# Tuning an antibody against a Ycf48/Hcf136-like protein

The starting design was an antibody Fv facing a Poribacteria protein with a photosystem II assembly factor Ycf48/Hcf136-like domain.

Target: MRSREGETWHALTDTDGCPLLMDQIATDGSTFYGVCASGVYQVDNRTNTWKQIAPEIPYTVTSLAVDRNTLYVGTKHNGIFRFQRNN

Starting design: VH: QVQLQQPGAELVKPGASVKLSCKASGYTFTNKVMNWVKQRPGQGLEWIGNVLTGNAQTNYNEKFKNKATLTVDTSSSTAYMQLSSLTSDDSAFYYCVRGLTRKRTYWGQGTLVTVSA VL: EIVMTQAAPSVPVTPGESVSISCRSSKSLLDSNGITYLNWFLQRPGQSPQLLIYRASNRASGVPDRFSGSGSETAFTLRTSRVEAEDVGVYYCMQYDESPETFGSGTKLELK

Folding the sequences together gives this model.
Amino acid sequence: MRSREGETWHALTDTDGCPLLMDQIATDGSTFYGVCASGVYQVDNRTNTWKQIAPEIPYTVTSLAVDRNTLYVGTKHNGIFRFQRNN
Amino acid sequence: QVQLQQPGAELVKPGASVKLSCKASGYTFTNKVMNWVKQRPGQGLEWIGNVLTGNAQTNYNEKFKNKATLTVDTSSSTAYMQLSSLTSDDSAFYYCVRGLTRKRTYWGQGTLVTVSA
Amino acid sequence: EIVMTQAAPSVPVTPGESVSISCRSSKSLLDSNGITYLNWFLQRPGQSPQLLIYRASNRASGVPDRFSGSGSETAFTLRTSRVEAEDVGVYYCMQYDESPETFGSGTKLELK
């Protein structure tokens, strides 16, 4: 089942470019952020699609949080990765 | 097509430092993690660490945290590894690797570092 | 740190023969989602390593179907049927369940 959020279809069966199947989603109140194996994404409000804003995370992701200008990605065994928010 | 270009060899003296380069092409550099791997001639592989090229955040194998420093220059799509306080134990091939833990993996050709008095 | 063990340092083979290469981990590599964090690489003489198998059992793009991977948790097998000359080299397993990523010591496949 493809994600209904965003309404963009990608034929990403067993690839690592996973805009439709986010492992974690977070919001700062104005937009949505998602993380999956291929990277960290933000909803592009113009197109309602995911735009990659940070690189792939080389470890199993367990959490995503937004605090002010910083995105925090928690991992199973390798601590927290931090990314500056682009907008 | 994805390419990772590394210099073929570096000859260095004990106690010195060397900075190895890995120039990437054929993909969006800031979207992928770059890994570094050591292989002593005729021996196995050791993971040194990786760098998230979009924000320069690093993760090191504890064994190498006081030996290797991983950096990036996004304007030139180049990853760097500096090895410090070189000894004969540092003589090895050093590879940069994109996608080490992914379904598509790309290796540089490796740089042979030789530490000799 | 997870220790990866490849008990056989080399395996002599005759072309056309089937061969299996074993790898064991000191800790389960299977997560709760059913993903096994084990890759197999082949390093041919004079070349950089190349990916053969990811997630224990999936062939990487361009890898001949005579290669297969199996196993779960702590015991893993790479199999190649009808060995060809291009299959000569050193085979490494690698775990990436937790940092540091660690490799087995390698198993050299040699023509006899």

Binder residues carry the prefix H: (heavy chain) or L: (light chain), and target residues have none. Numbering runs sequentially along each chain. All structures and binding changes were computed, and none was checked by experiment.

The heavy chain made most of the contacts. CDR-H1 hydrogen-bonded to Glu56, CDR-H2 covered Pro58, Phe81 and Phe83, and CDR-H3 reached Asp16, Ala37 and Glu56. The light chain met Tyr59, Thr60, Lys76 and His77. Each trial was built on and compared with the best design so far, called the template.

1. H:p.Asn31Arg replaced a CDR-H1 residue that hydrogen-bonded to Gln52 and to the Glu56 backbone. In the model, it left the binder about as sticky as before. Arginine lost the Gln52 bond but still lay against that residue and kept the backbone bond, suggesting that the side-chain bond mattered little.

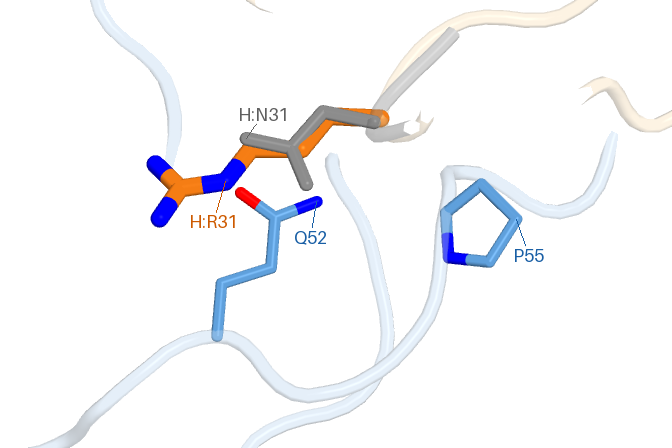
H:p.Asn31Arg beside Gln52 and Pro55, with the old side chain gray, the new one orange and target residues blue. Only one of the repeated predictions is pictured each time, with dashes for its possible hydrogen bonds; the text goes by what most predictions agree on, which may be fewer bonds.

2. H:p.Leu52Trp enlarged the residue covering Pro58, Phe81 and Phe83, while H:p.Lys103Arg changed one resting on Asp16. The pair was predicted to make binding less potent. No reliable pose emerged. Tryptophan may have been too bulky, though either substitution could have been responsible.

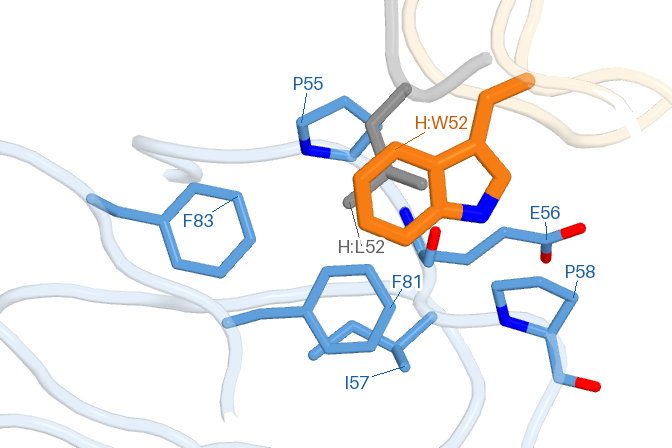
H:p.Leu52Trp with Glu56, Pro58, Phe81 and Phe83.

3. H:p.Lys32Arg altered a CDR-H1 contact with Glu56, and H:p.Leu52Met revisited the hydrophobic patch. This variant showed improved predicted binding and became the template. In a shifted pose, H:Arg32 formed a salt bridge with Glu56 and touched Ser38, while H:Met52 covered Pro58 and Phe81. Arginine's broad charged tip and methionine's flexibility could both have helped.

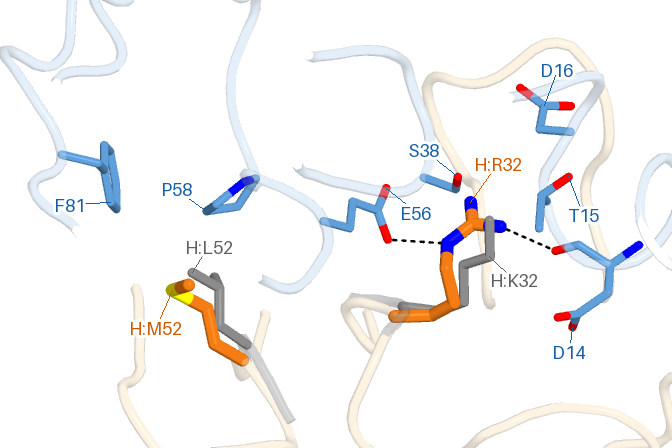
H:p.Leu52Met and H:p.Lys32Arg near Ser38, Glu56, Pro58 and Phe81, with the old binder laid onto the new pose.

4. H:p.Thr28Ile changed a residue with no stable contact, and H:p.Arg32Lys reverted the one touching Ser38 and Glu56. With both in place, expected affinity was lower. Lysine still touched Glu56 but lost the salt bridge and Ser38. Since isoleucine stayed off the target, the reversion was the likelier cause.

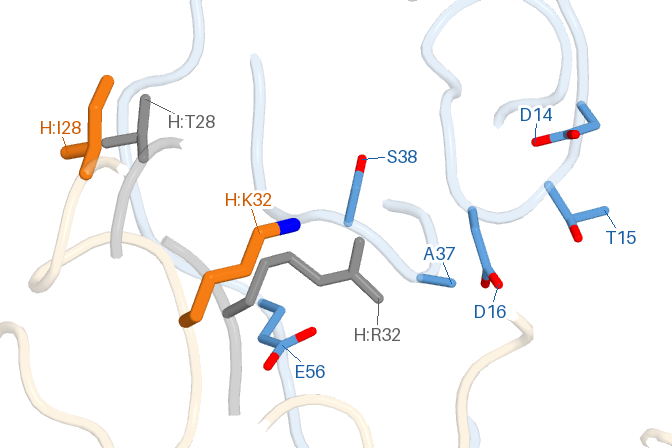
H:p.Arg32Lys and H:p.Thr28Ile, with Asp14, Asp16, Ser38 and Glu56.

5. L:p.Asp31Gly removed a CDR-L1 side chain that grazed Lys76. For predicted binding, this was harmful. Glycine remained just within reach, so the contacts explained little. The aspartate may have attracted the lysine or steadied its own loop.

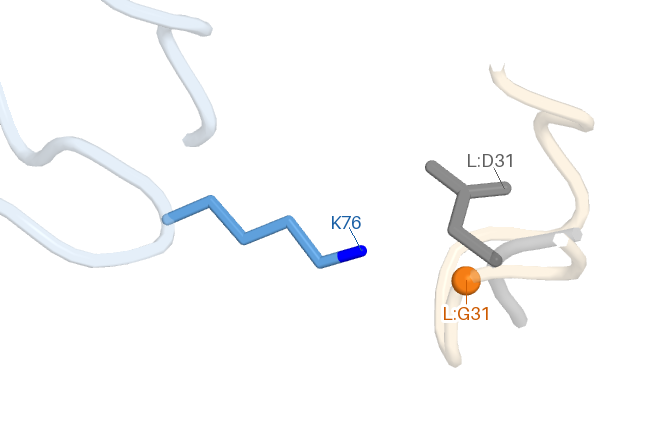
L:p.Asp31Gly near Lys76.

6. H:p.Arg32Tyr put an aromatic ring in place of the arginine bridging to Glu56. It rendered the modelled binder far less sticky, with no dependable pose. A rigid, neutral ring probably suited the acidic surroundings of Asp14, Asp16 and Glu56 poorly.

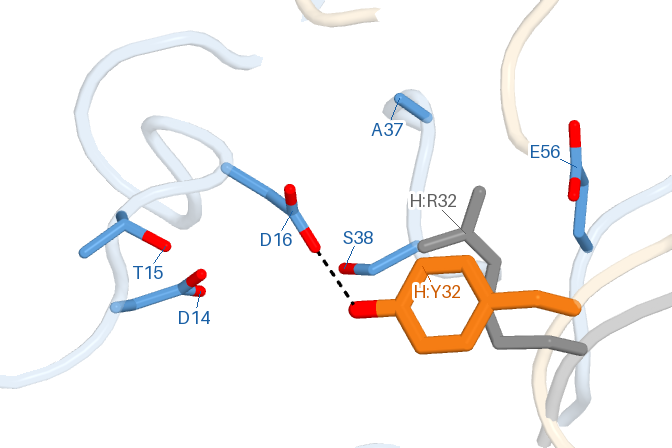
H:p.Arg32Tyr with Asp14, Asp16, Ser38 and Glu56.

7. H:p.Thr30Leu changed a residue brushing Pro55, and H:p.Val33Tyr enlarged one that lay against Glu56 and Pro58 and bonded to Glu56 through its backbone. Together they were predicted to make binding much less potent. The complex could not be placed confidently. Tyrosine may have crowded the snug valine site, although it was not tested alone.

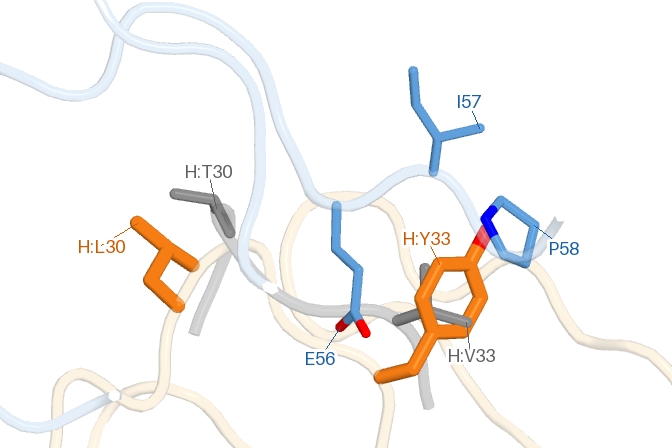
H:p.Val33Tyr and H:p.Thr30Leu with Glu56, Ile57 and Pro58.

8. H:p.Arg32Tyr again replaced the Glu56 partner, now with L:p.Tyr37Ser, which trimmed a CDR-L1 ring resting on Thr60. The variant showed sharply reduced predicted binding and had no trustworthy pose. Tyrosine at H:32 had done as much alone, so the serine's effect remained unknown.

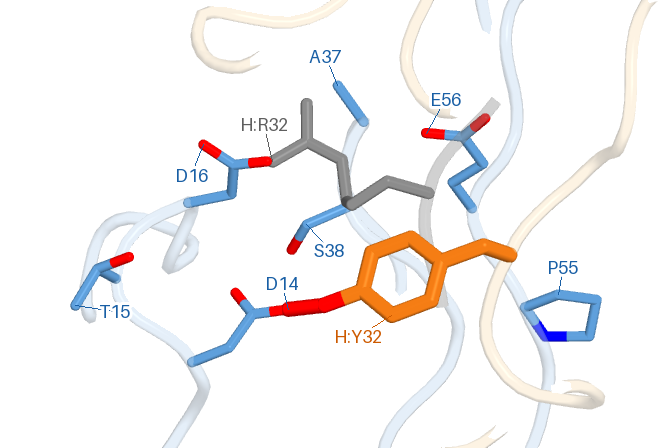
H:p.Arg32Tyr amid Asp14, Asp16, Ser38, Pro55 and Glu56.

9. H:p.Asn31Leu replaced the Gln52 hydrogen-bond partner, and H:p.Arg104Tyr replaced a CDR-H3 residue touching Asp16. Once both were in, expected affinity was essentially unchanged. The pose shifted: leucine met Gln52 and Pro55 and kept the backbone bond, while tyrosine found no lasting contact. H:Arg32 left Glu56 for a hydrogen bond to Thr15, and H:Met52 gained Phe83. Gains and losses may have cancelled.

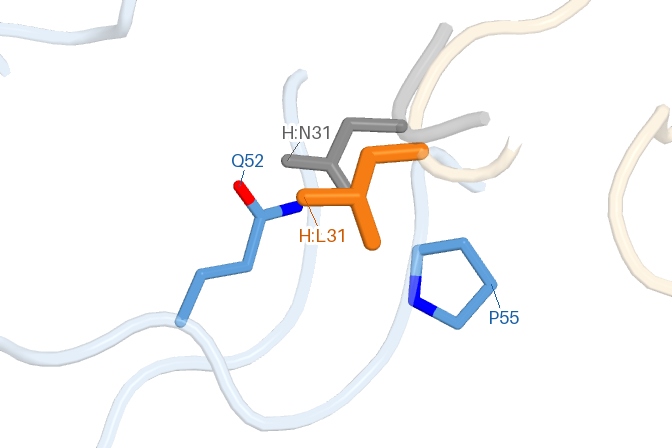
H:p.Asn31Leu beside Gln52 and Pro55.

10. H:p.Arg32Met removed the charge facing Glu56, and L:p.Tyr37Trp enlarged the ring on Thr60. The combination was harmful to computed binding and gave no reliable pose. Methionine is long and flexible but cannot form a salt bridge, a plausible cause, though tryptophan may have contributed.

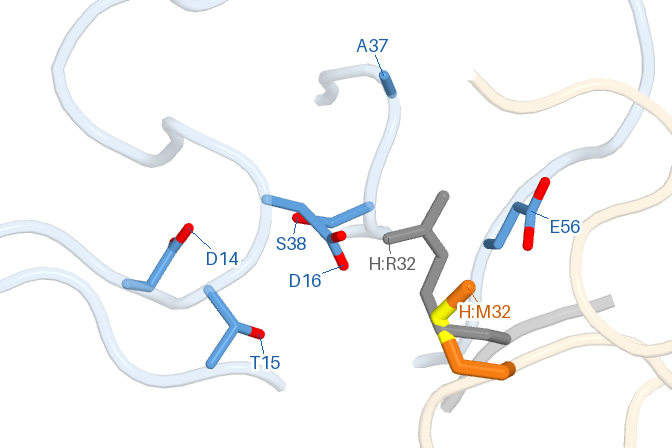
H:p.Arg32Met with Asp14, Asp16, Ser38 and Glu56.

11. L:p.Asn33Lys added a positive charge at a CDR-L1 position with no steady contact. It made the modelled binder far stickier and was carried into the template. The lysine only grazed Gln24. Elsewhere, H:Arg32 switched its salt bridge from Glu56 to Asp14, and H:Asn31 lost its Gln52 bond. Attraction to the target's acidic groups may have helped, but the local contacts did not explain so large a gain.

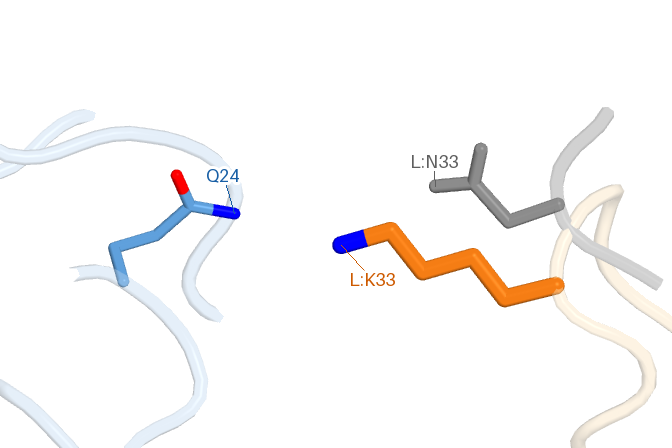
L:p.Asn33Lys near Gln24.

12. L:p.Asp97Glu lengthened the CDR-L3 acid paired with Lys76. Predicted potency stayed about equal to the template's, and the substitution was not kept. Glutamate preserved the salt bridge and added hydrogen bonds to His77. Either acid apparently served, and the extra bonds brought no clear benefit.

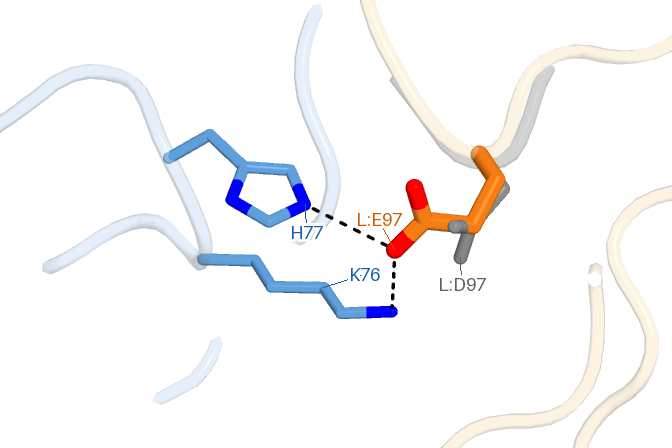
L:p.Asp97Glu with Lys76 and His77.

13. H:p.Val33Gln changed the valine against Glu56 and Pro58, while H:p.Arg98Lys changed a residue that formed a salt bridge with Asp16 in the template. This variant showed greatly reduced predicted binding, without a confident pose. A longer, polar residue may have fitted badly against the proline, or lysine may have fallen short of Asp16.

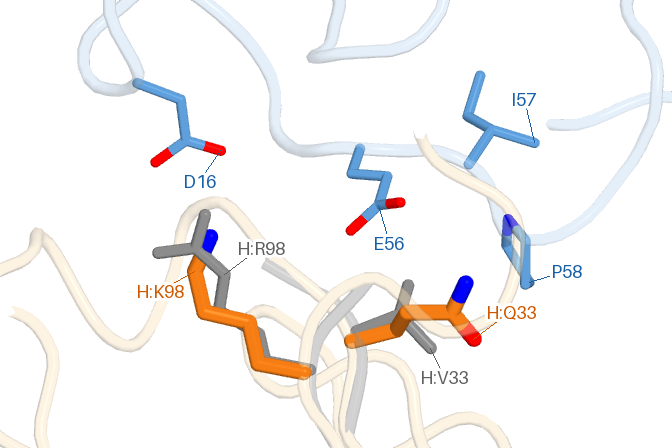
H:p.Val33Gln and H:p.Arg98Lys with Asp16, Glu56, Ile57 and Pro58.

14. H:p.Asn50Val altered a CDR-H2 residue skimming Pro58. H:p.Arg102His replaced an arginine that bridged to Glu56 and hydrogen-bonded to the backbones of Ala37 and Ile57. With these in the sequence, expected affinity was much lower, and the pose was uncertain. Histidine, shorter and mostly neutral, probably could not sustain that network, though the valine's share was unknown.

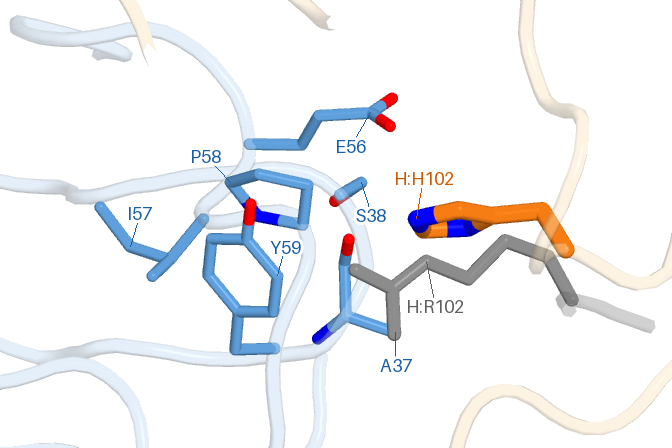
H:p.Arg102His with Ala37, Glu56 and Ile57.

15. H:p.Tyr106Asp and L:p.Ser99Thr changed residues that lightly touched Asp16 and Tyr59, respectively. For predicted binding, the pair was very harmful. Neither new residue held a contact, H:Arg104 lost its bond to the Asp16 backbone, and H:Arg32 swung from Asp14 back to Glu56. A new negative charge near Asp16 may have repelled that loop.

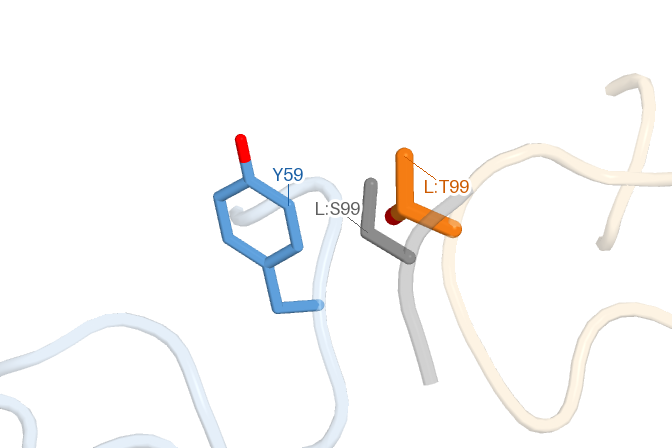
L:p.Ser99Thr near Tyr59.

16. H:p.Asn59Val replaced a CDR-H2 residue hydrogen-bonded to Tyr59, and L:p.Glu98Gln neutralized one at the edge of His77. They left the modelled binder far less sticky. Valine touched Tyr59 and Phe81 without the bond, and glutamine settled against His77. H:Arg32 again traded Asp14 for Glu56, and H:Met52 lost Pro58. The added packing apparently could not offset the lost bond, charge or neighbouring contacts.

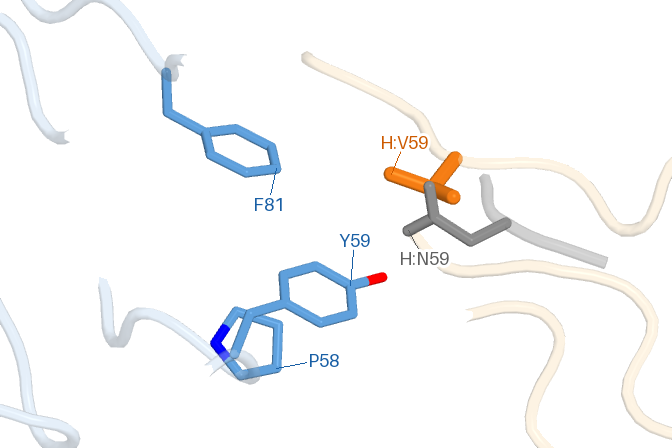
H:p.Asn59Val with Pro58, Tyr59 and Phe81.

17. H:p.Arg104Lys changed a residue that touched Asp16 and Cys18 and bonded to the Asp16 backbone, while L:p.Tyr96Trp enlarged a CDR-L3 ring with no stable contact. The pair was predicted to make binding more potent, and both joined the template. Lysine kept the Asp16 contacts but lost Cys18, and tryptophan just reached Thr60. These small changes did not reveal which substitution helped.

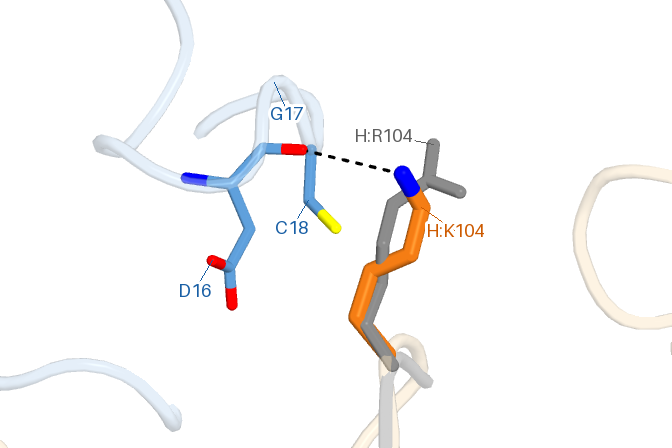
H:p.Arg104Lys with Asp16, Gly17 and Cys18.

The best design overall carried H:p.Lys32Arg, H:p.Leu52Met, H:p.Arg104Lys, L:p.Asn33Lys and L:p.Tyr96Trp. Its modelled interface was confident, and its predicted binding was far better than the starting design's.

Final design: VH: QVQLQQPGAELVKPGASVKLSCKASGYTFTNRVMNWVKQRPGQGLEWIGNVMTGNAQTNYNEKFKNKATLTVDTSSSTAYMQLSSLTSDDSAFYYCVRGLTRKKTYWGQGTLVTVSA VL: EIVMTQAAPSVPVTPGESVSISCRSSKSLLDSKGITYLNWFLQRPGQSPQLLIYRASNRASGVPDRFSGSGSETAFTLRTSRVEAEDVGVYYCMQWDESPETFGSGTKLELK

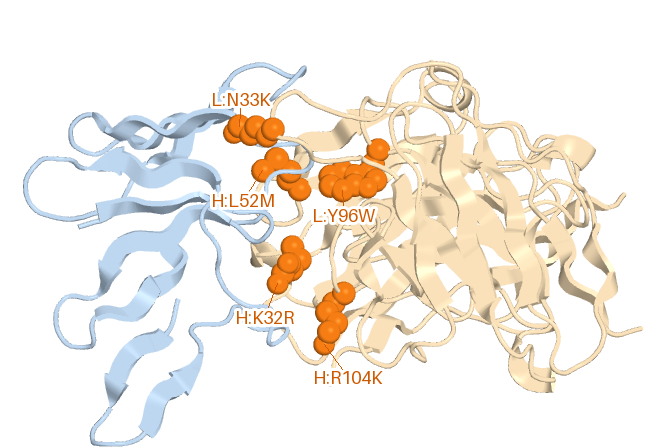
The final complex, with the target pale blue, the binder pale orange and side chains that differ from the start as orange spheres.

Above all, the predictions favored positive charge facing Asp14, Asp16 and Glu56. In the final model, H:Arg32 bridged to both aspartates, H:Arg98 to Asp16 and H:Arg102 to Glu56, while H:Lys104 bonded to the Asp16 backbone. Lysine at L:33 gave the clearest single gain despite its marginal contact.

Around that charged centre, the models favored compact valine at H:33 against Glu56 and Pro58, flexible methionine at H:52 over Pro58, Phe81 and Phe83, and asparagine at H:59 for Tyr59. The light chain supplied tyrosine at L:37 for Thr60 and an acid of either length at L:97 for Lys76. H:31 tolerated varied side chains while keeping its backbone bond.

The predictions argued against tyrosine at H:32 and glycine at L:31. Less certainly, because these came in pairs, they disfavored lysine or methionine at H:32, larger residues at H:33, tryptophan at H:52, valine at H:59, replacing H:Arg98 or H:Arg102, and placing an acid near Asp16.